# Substitutions in a nanobody directed at NapD

The starting design was a 126-residue nanobody (VHH) modelled against the bacterial chaperone NapD, with all three complementarity-determining regions (CDRs) on a site made mainly of β-strands.

NapD sequence: MNISSIVVKTRPEHLDAVKASLAGVDLCDLHFSDELGRIVVTVEGTDDADETAKLKIIQALPHVIGADFSYTYSGDEQE

Starting nanobody: QVQLQESGGGLVMTGGSLRLSCAVSGRTSSIFAVAWFRQAPGKEREFVSGMFAHIPLTYSADSVKDRFTISRDKTKNTVYLQMNSLKPEDTAVYYCAANRPHEHSYLKAVESYNYWGQGTQVTVSS

The predicted pose of the binder on its target:
């Protein structure tokens, strides 16, 4: 299992809606958000394809301006 | 696994400035966030300012956001807290903390941090 961090961006007026949508994404956890519409989440995945599929789901959520991987922690780094 | 050592505390007059340093060593690639917390006598430890290890994003508590700036020197594995316009209310022991990525690694929550320095005293006098 890998954990990847993703920065999600939205307009401030849609922040709460985007956070609610992110809560429905499997193995996606929210770690930070602010009034500027910046959101930091992590996704757990079994492989690169699984994590990419989750990123695409996030990118397609309503009101998401953008979402990009920032870093991947391997199983060794998590222990 | 990860060790943190604060330095730079001391006595300073109201309106003065101080820069705290947090030297980070050990398995630094596993770090998700680094933050400064402070604890005044009789109070609980509170979030001051934090940053993510691999995301260019910083965040500071409202009470300090116009006066304190967190930054990092990647080449020295050192995180800084620049404190300007200091007030007596800023008097506290300042702690550097780090966490690893897991489902509850919240930037601002004291309970989500696993690695702590021993603290450095900052005293702001009138």
């Amino acid at each position: 299992m890998n954990i990847s961090s993703i920065v999600v961006k939205t307009r401030p007026e849609h922040l709460d809606a985007v956070k609610a949508s992110l809560a429905g994404v499997d193995l996606c956890d929210l770690h930070f958000s602010d009034e500027l519409g910046r959101i930091v989440v992590t996704v757990e995945g079994t492989d690169d394809a699984d994590e990419t599929a989750k990123l695409k789901i996030i990118q397609a959520l309503p009101h998401v301006i953008g979402a990009d991987f920032s870093y991947t922690y391997s199983g060794d780094e998590q222990e | 696994q990860v060790q943190l050592q604060e330095s730079g505390g001391g006595l300073v007059m109201t309106g003065g400035s101080l820069r705290l340093s947090c030297a980070v060593s050990g398995r630094t690639s596993s770090i998700f966030a680094v933050a400064w917390f402070r604890q005044a006598p009789g109070k609980e430890r509170e979030f001051v300012s934090g940053m993510f290890a691999h995301i260019p994003l910083t965040y500071s508590a409202d009470s300090v956001k116009d006066r304190f700036t967190i930054s990092r020197d990647k080449t020295k594995n050192t995180v800084y807290l620049q404190m300007n316009s200091l007030k007596p209310e800023d008097t506290a022991v300042y702690y550097c903390a780090a966490n690893r990525p897991h489902e509850h690694s919240y930037l601002k929550a004291v309970e989500s941090y696993n690695y702590w320095g021993q603290g450095t005293q900052v005293t702001v006098s009138s």

Numbering is sequential along each chain and follows no antibody scheme. CDR1 lay against target His31, Thr42 and Tyr73 and reached the helical residues Asp76 and Glu77. CDR2 covered a largely nonpolar patch around target Val7, Phe32 and Val40. CDR3 stretched from target Glu79 to Asp29, with binder Leu107 hydrogen-bonded backbone to backbone with target His31.

All structures and outcomes were computed predictions, with nothing measured in a laboratory. Each mutant was compared with its parent, the best design at that point.

## S30V

S30V in CDR1 was predicted to improve binding and was carried forward. Valine lay against target Glu77 as serine had, but offered more nonpolar surface. In CDR3, Ser105 gained a hydrogen bond to target His31, and Tyr106 gained contact with target Leu30 and Phe32, so the benefit may have been partly indirect.

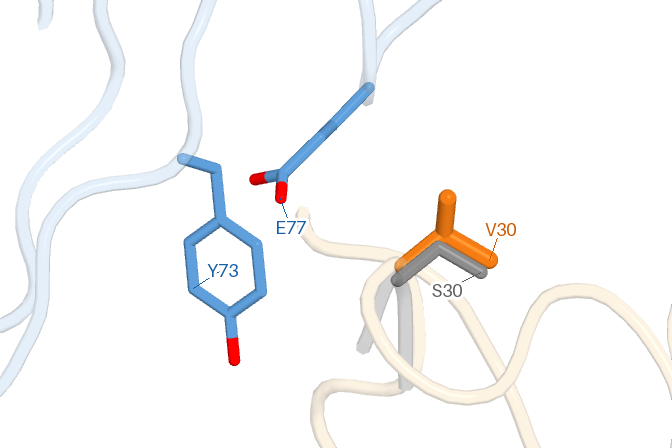
S30V beside target Tyr73 and Glu77, with the old side chain in gray, the new one in orange and target residues in blue. The close-ups each come from a single predicted structure, whose polar contacts are dashed; the description keeps to bonds found in a majority of the models.

## E103R

The CDR3 mutant E103R outperformed its parent in silico and replaced it. Glutamate had only grazed target Asp29, a residue of like charge. Arginine formed a salt bridge with Asp29 and reached target Leu27, while the backbone of binder His104 gained a hydrogen bond to the same aspartate. Charge complementarity was the likely explanation.

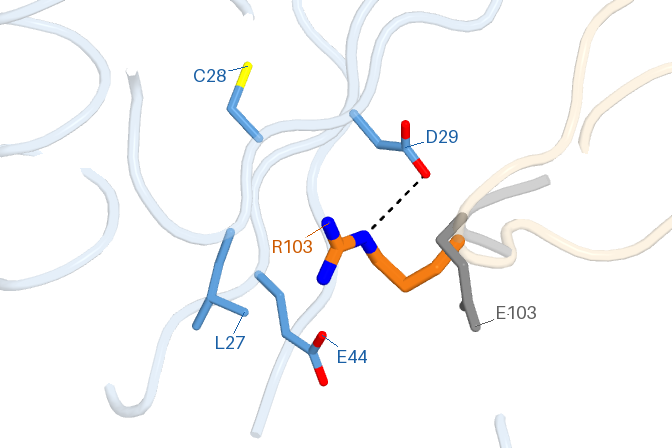
E103R with target Leu27, Cys28, Asp29 and Glu44.

## F52Y/L57T/S105Y

F52Y/L57T/S105Y was predicted to impair binding severely. In the parent, Phe52 and Leu57 had covered target Phe32, Arg38 and Val40, and Ser105 had hydrogen-bonded to target His31. The mutant made CDR2 more polar and CDR3 bulkier, but it could not be placed reliably on NapD, leaving the cause unresolved.

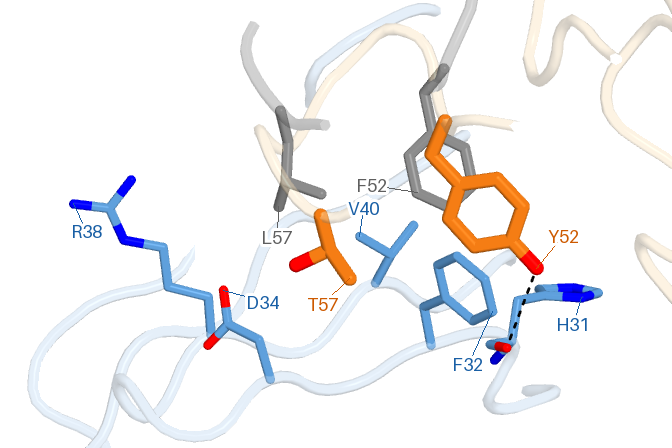
F52Y and L57T with target His31, Phe32, Asp34, Arg38 and Val40.

## L57I

L57I left predicted binding essentially unchanged and was not adopted. Both isomers rested against target Phe32 and Arg38, suggesting that this CDR2 position tolerated a shift in branching when size and hydrophobicity were preserved.

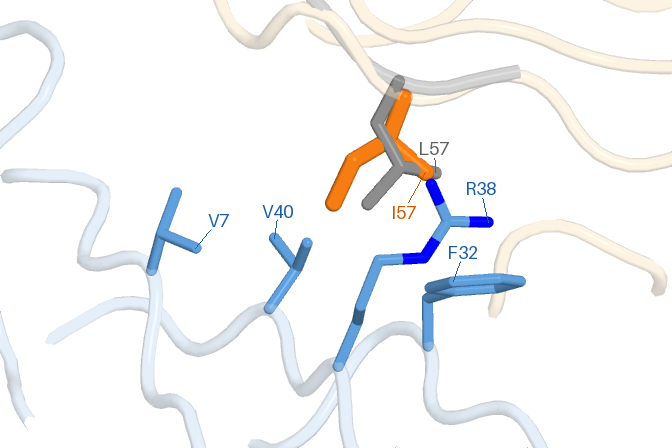
L57I among target Val7, Phe32, Arg38 and Val40.

## V30D

V30D underperformed in silico. The parent's valine lightly touched target Tyr73 and Glu77, whereas aspartate kept only the marginal Tyr73 contact. Binder Arg100 also lost its hydrogen bond to the backbone of target Gln78. A carboxylate was probably unfavorable so near the acidic Glu77.

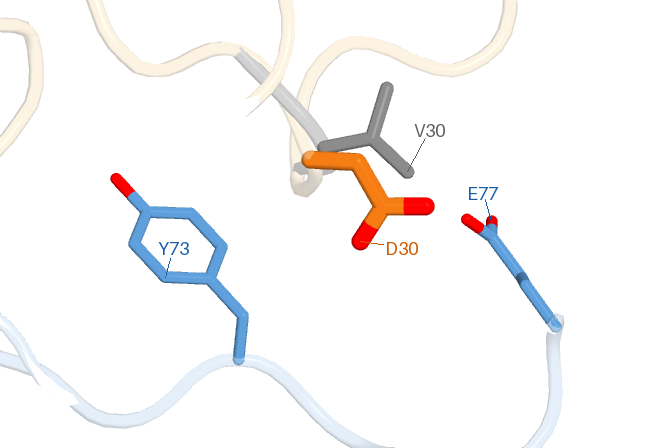
V30D beside target Tyr73 and Glu77.

## L57H/Y59L/P101V

A large impairment of binding was predicted for L57H/Y59L/P101V. Binder Leu57 and Tyr59 had both contacted target Phe32, and Pro101 in CDR3 had rested on target Tyr73. The mutant yielded no dependable pose. Poorer nonpolar packing or a more flexible CDR3 may have contributed, but the substitutions could not be separated.

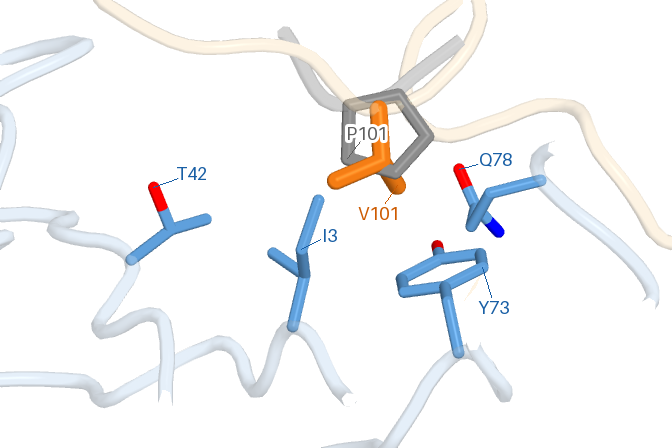
P101V, with the mutant superposed on the parent's pose, near target Ile3, Thr42, Tyr73 and Gln78.

## S105F

S105F performed on a par with the parent in silico and was not kept. Phenylalanine preserved the backbone hydrogen bond to target His31 and replaced serine's side-chain bond with packing against that histidine. Binder His104 lost its bond to target Asp29. The new aromatic contact may have offset these losses.

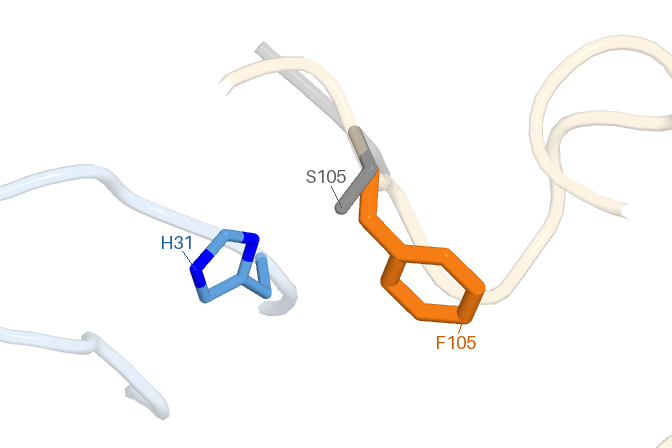
S105F next to target His31.

## I31T/F32Y/L107Y

I31T/F32Y/L107Y underperformed by a wide margin in silico. In CDR1, Thr31 lacked isoleucine's backbone hydrogen bond to target Tyr73, and Tyr32 left that ring while gaining a hydrogen bond to target Ser5. In CDR3, Tyr107 kept the backbone pairing with target His31 and added packing there, but Ser105 lost its backbone bond to the histidine. Binder His54 also parted from Tyr73, and Arg100 lost its bond to target Gln78. Disruption around Tyr73 was a plausible cause, though not attributable to one substitution.

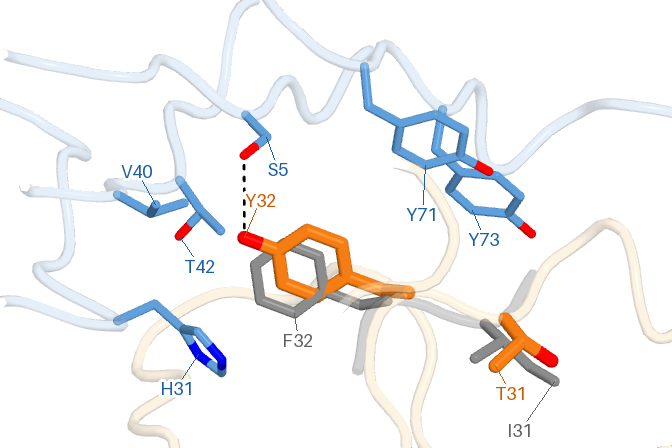
F32Y and I31T with target Ser5, His31, Val40, Thr42, Tyr71 and Tyr73.

## F52Y

On its own, F52Y was predicted to impair binding. The CDR2 ring still lay on target Phe32 and Val40, but CDR3 lost the Arg103 salt bridge, a Ser105 hydrogen bond and the contact of Tyr106 with target Leu30. The added hydroxyl may have fitted poorly on this nonpolar patch and shifted the nanobody.

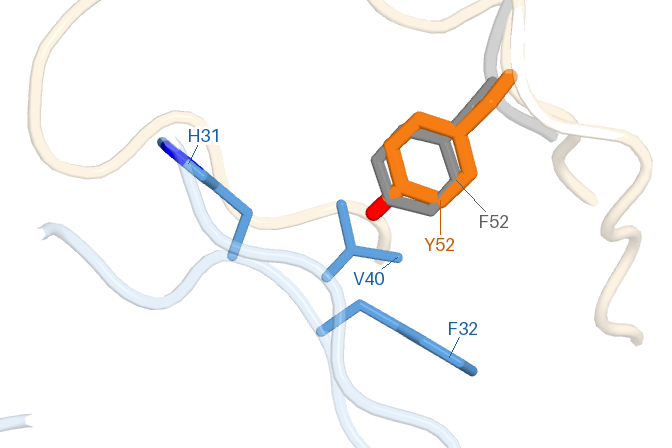
F52Y with target His31, Phe32 and Val40.

## Y59R

Y59R in CDR2 underperformed badly in silico. Tyrosine had lain against target Phe32 and Asp34. Arginine kept the former contact and hydrogen-bonded to the backbone of target Ser33, but formed no salt bridge with Asp34. Binder His104, Ser105 and Tyr106 each lost an interaction, suggesting that the ring had helped seat CDR3.

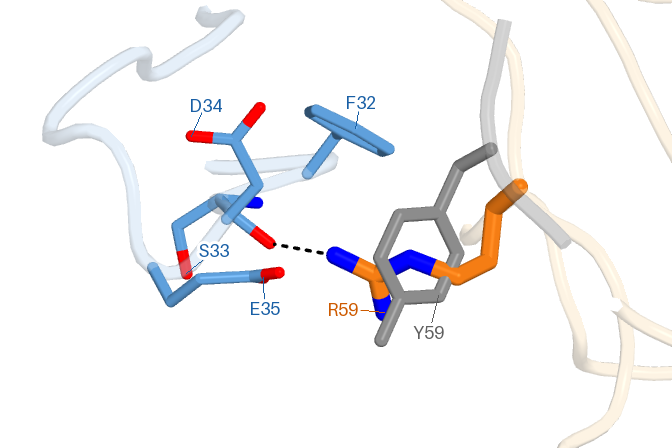
Y59R alongside target Phe32, Ser33, Asp34 and Glu35.

## H104Y

H104Y made no appreciable difference to predicted binding, and histidine was retained. Either residue bonded to target Asp29 through its own backbone, which probably explained the tolerance for a different ring.

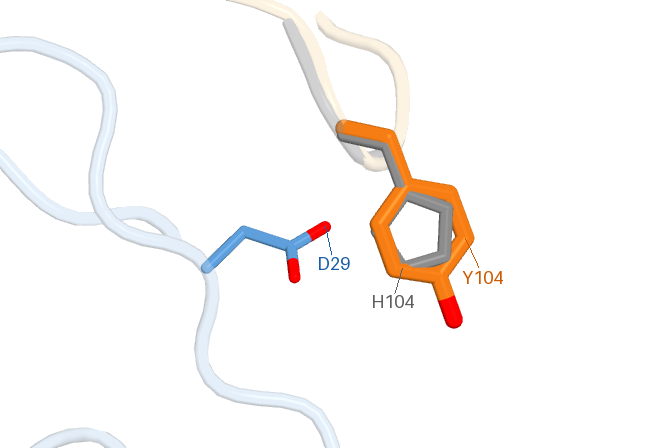
H104Y next to target Asp29.

## F32S/I55L/R100S

F32S/I55L/R100S was predicted to impair binding greatly. Binder Phe32 had contacted target His31, Thr42 and Tyr73, Ile55 had covered target Val7, Val40 and Ser70, and Arg100 had bonded to the backbone of target Glu77 and Gln78. No reliable complex emerged for the mutant. The serines were presumably too short to replace the ring or the arginine, although an effect of Leu55 could not be excluded.

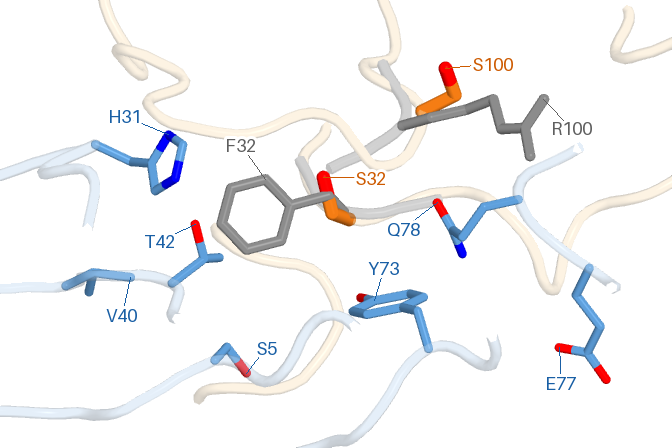
F32S and R100S, with the mutant superposed on the parent's pose, near target His31, Thr42, Tyr73, Glu77 and Gln78.

## S105N

In silico, S105N underperformed the parent. Like phenylalanine, asparagine kept the backbone bond to target His31 and exchanged the side-chain bond for packing, and binder His104 again lost its bond to target Asp29. Here, however, binder Tyr106 also withdrew from target Leu30 and His31. That difference may have accounted for the result, despite new contacts by binder His54 and Leu107.

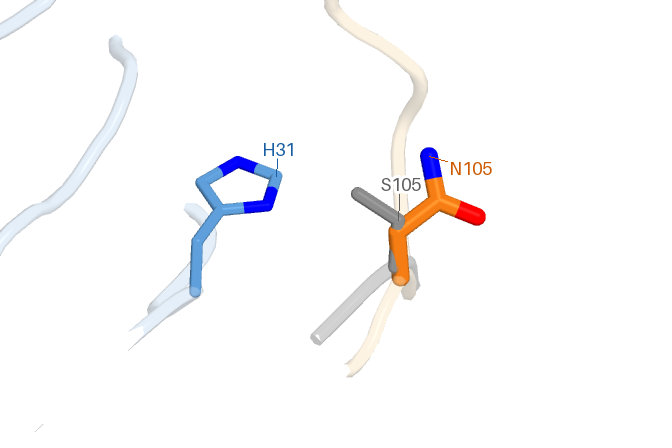
S105N next to target His31.

## R100W/P101A/Y106P

The CDR3 mutant R100W/P101A/Y106P underperformed severely in silico. Trp100 made no lasting contact where arginine had bonded to the target helix, and Ala101 left target Tyr73, merely brushing Ile3 and Thr42. Tyr106 had spanned target Leu30 to Ser33, whereas Pro106 scarcely reached His31. The combined losses probably loosened much of the loop.

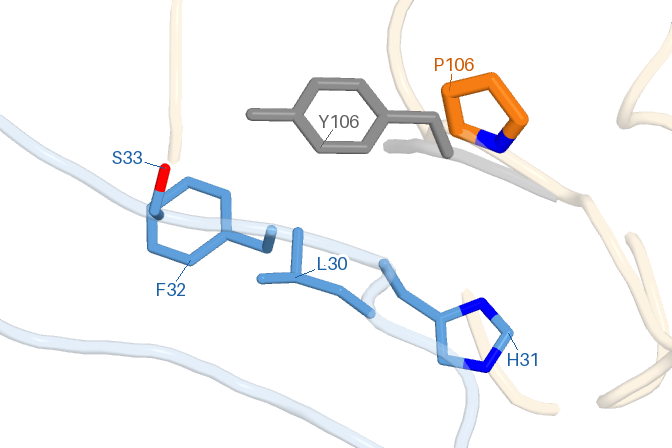
Y106P with target Leu30, His31, Phe32 and Ser33.

## I31L/L57I/K108T

I31L/L57I/K108T was predicted to improve binding and became the parent. Leu31 kept the backbone bond to target Tyr73, Ile57 stayed on target Phe32 and Arg38, and binder position 108 made no persistent contact as either lysine or threonine. These contacts did not explain the gain. L57I alone had been neutral, which pointed to the other substitutions or to the combination.

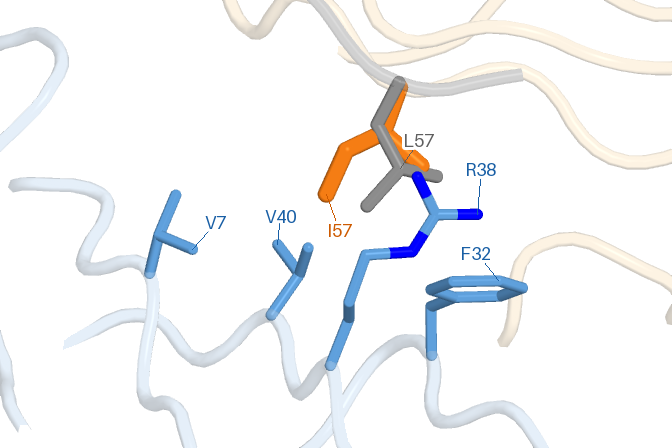
L57I in the triple mutant, with target Val7, Phe32, Arg38 and Val40.

## I57Q/Y59F/R103K

Predicted binding was greatly impaired by I57Q/Y59F/R103K. Gln57 kept contact with target Arg38 but lost Phe32, while Phe59 kept target Phe32 but lost Asp34. Lys103 only skimmed target Asp29 and Glu44, forming no salt bridge despite its charge. Binder Arg100, His104 and Leu107 also lost interactions. Both nonpolar and electrostatic losses probably mattered, in unknown proportions.

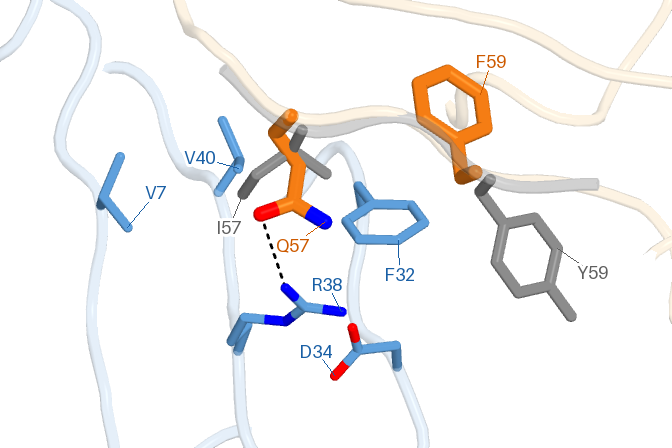
I57Q and Y59F with target Val7, Phe32, Asp34, Arg38 and Val40.

## Y106L

Y106L underperformed in silico. Tyrosine had lain along target Leu30, His31 and Phe32 and hydrogen-bonded to the Ser33 backbone. Leucine held no stable contact, although binder Pro101 gained one with target Ile3. Hydrophobicity alone apparently could not replace tyrosine's reach and hydroxyl.

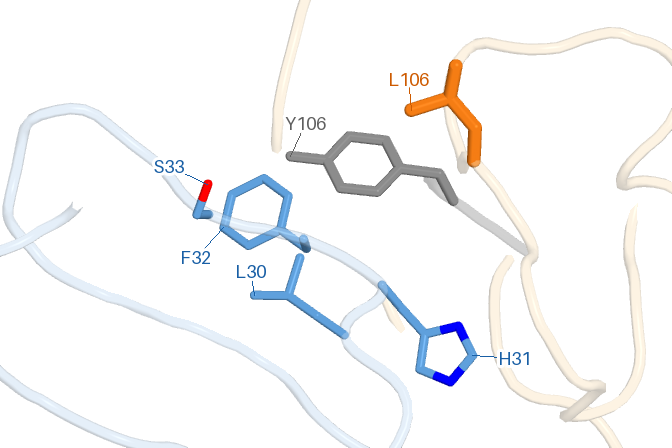
Y106L with target Leu30, His31, Phe32 and Ser33.

## L31Y/F32M/R100I

L31Y/F32M/R100I was predicted to impair binding. Binder Tyr31 lost the backbone bond to target Tyr73, retaining only a glancing contact, and Met32 kept target His31 and Tyr73 but not Thr42. Ile100, whose side chain cannot donate hydrogen bonds, disengaged from the target helix, and His104 lost its bond to target Asp29. Any of the substitutions could have contributed.

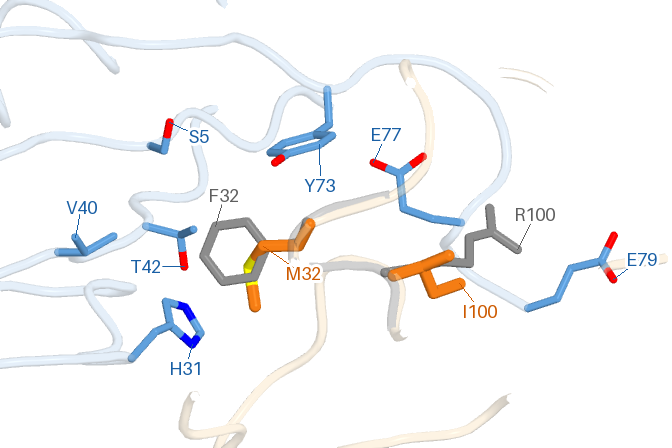
F32M and R100I with target His31, Thr42, Tyr73, Glu77 and Glu79.

## Y106D

Y106D underperformed the parent in silico. Aspartate kept none of tyrosine's contacts with target Leu30 to Ser33. Binder His104 and Ser105 lost their backbone bonds and Val30 left target Glu77, although His54 and Pro101 gained contacts. Because leucine had also underperformed here, loss of the tyrosine was a simpler explanation than the added charge.

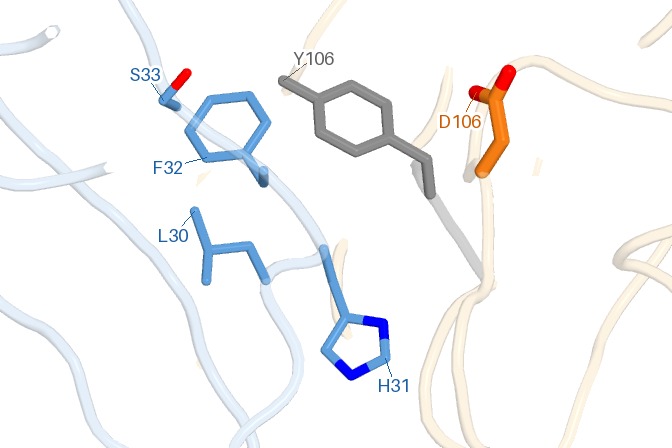
Y106D with target Leu30, His31, Phe32 and Ser33.

## The S30V/I31L/L57I/E103R/K108T design

The best design carried S30V/I31L/L57I/E103R/K108T and far outperformed the starting nanobody in silico.

Final sequence: QVQLQESGGGLVMTGGSLRLSCAVSGRTSVLFAVAWFRQAPGKEREFVSGMFAHIPITYSADSVKDRFTISRDKTKNTVYLQMNSLKPEDTAVYYCAANRPHRHSYLTAVESYNYWGQGTQVTVSS

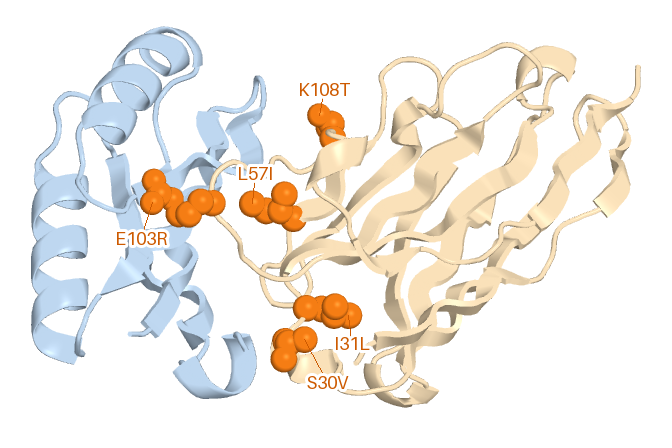
The final complex, with NapD in pale blue, the nanobody in pale orange and side chains that differ from the start as orange spheres.

The predictions favored a binder that covered NapD's strands with hydrophobic and aromatic side chains. Around target Phe32, this meant phenylalanine at binder position 52, leucine or isoleucine at 57, and tyrosine at 59 and 106. Binder Phe32 and Pro101 against target Tyr73, Ile55 against target Val7 and Val40, and Leu107 along target His31 also carried the interface, although they were altered only in combinations.

Near the acidic residues, the predictions preferred arginine at binder position 103, paired with target Asp29, and valine at 30, beside target Glu77. Arg100 appeared well suited to the target helix backbone, again on evidence from combined substitutions. Binder positions 104 and 105 bonded through their backbones and accepted tyrosine and phenylalanine, respectively, without gain.

The predictions disfavored acidic side chains at binder positions 30, 103 and 106, a hydroxyl on the ring at 52, arginine at 59, asparagine at 105 and loss of the ring at 106. Combinations that altered several contacting side chains at once all fared worse in silico.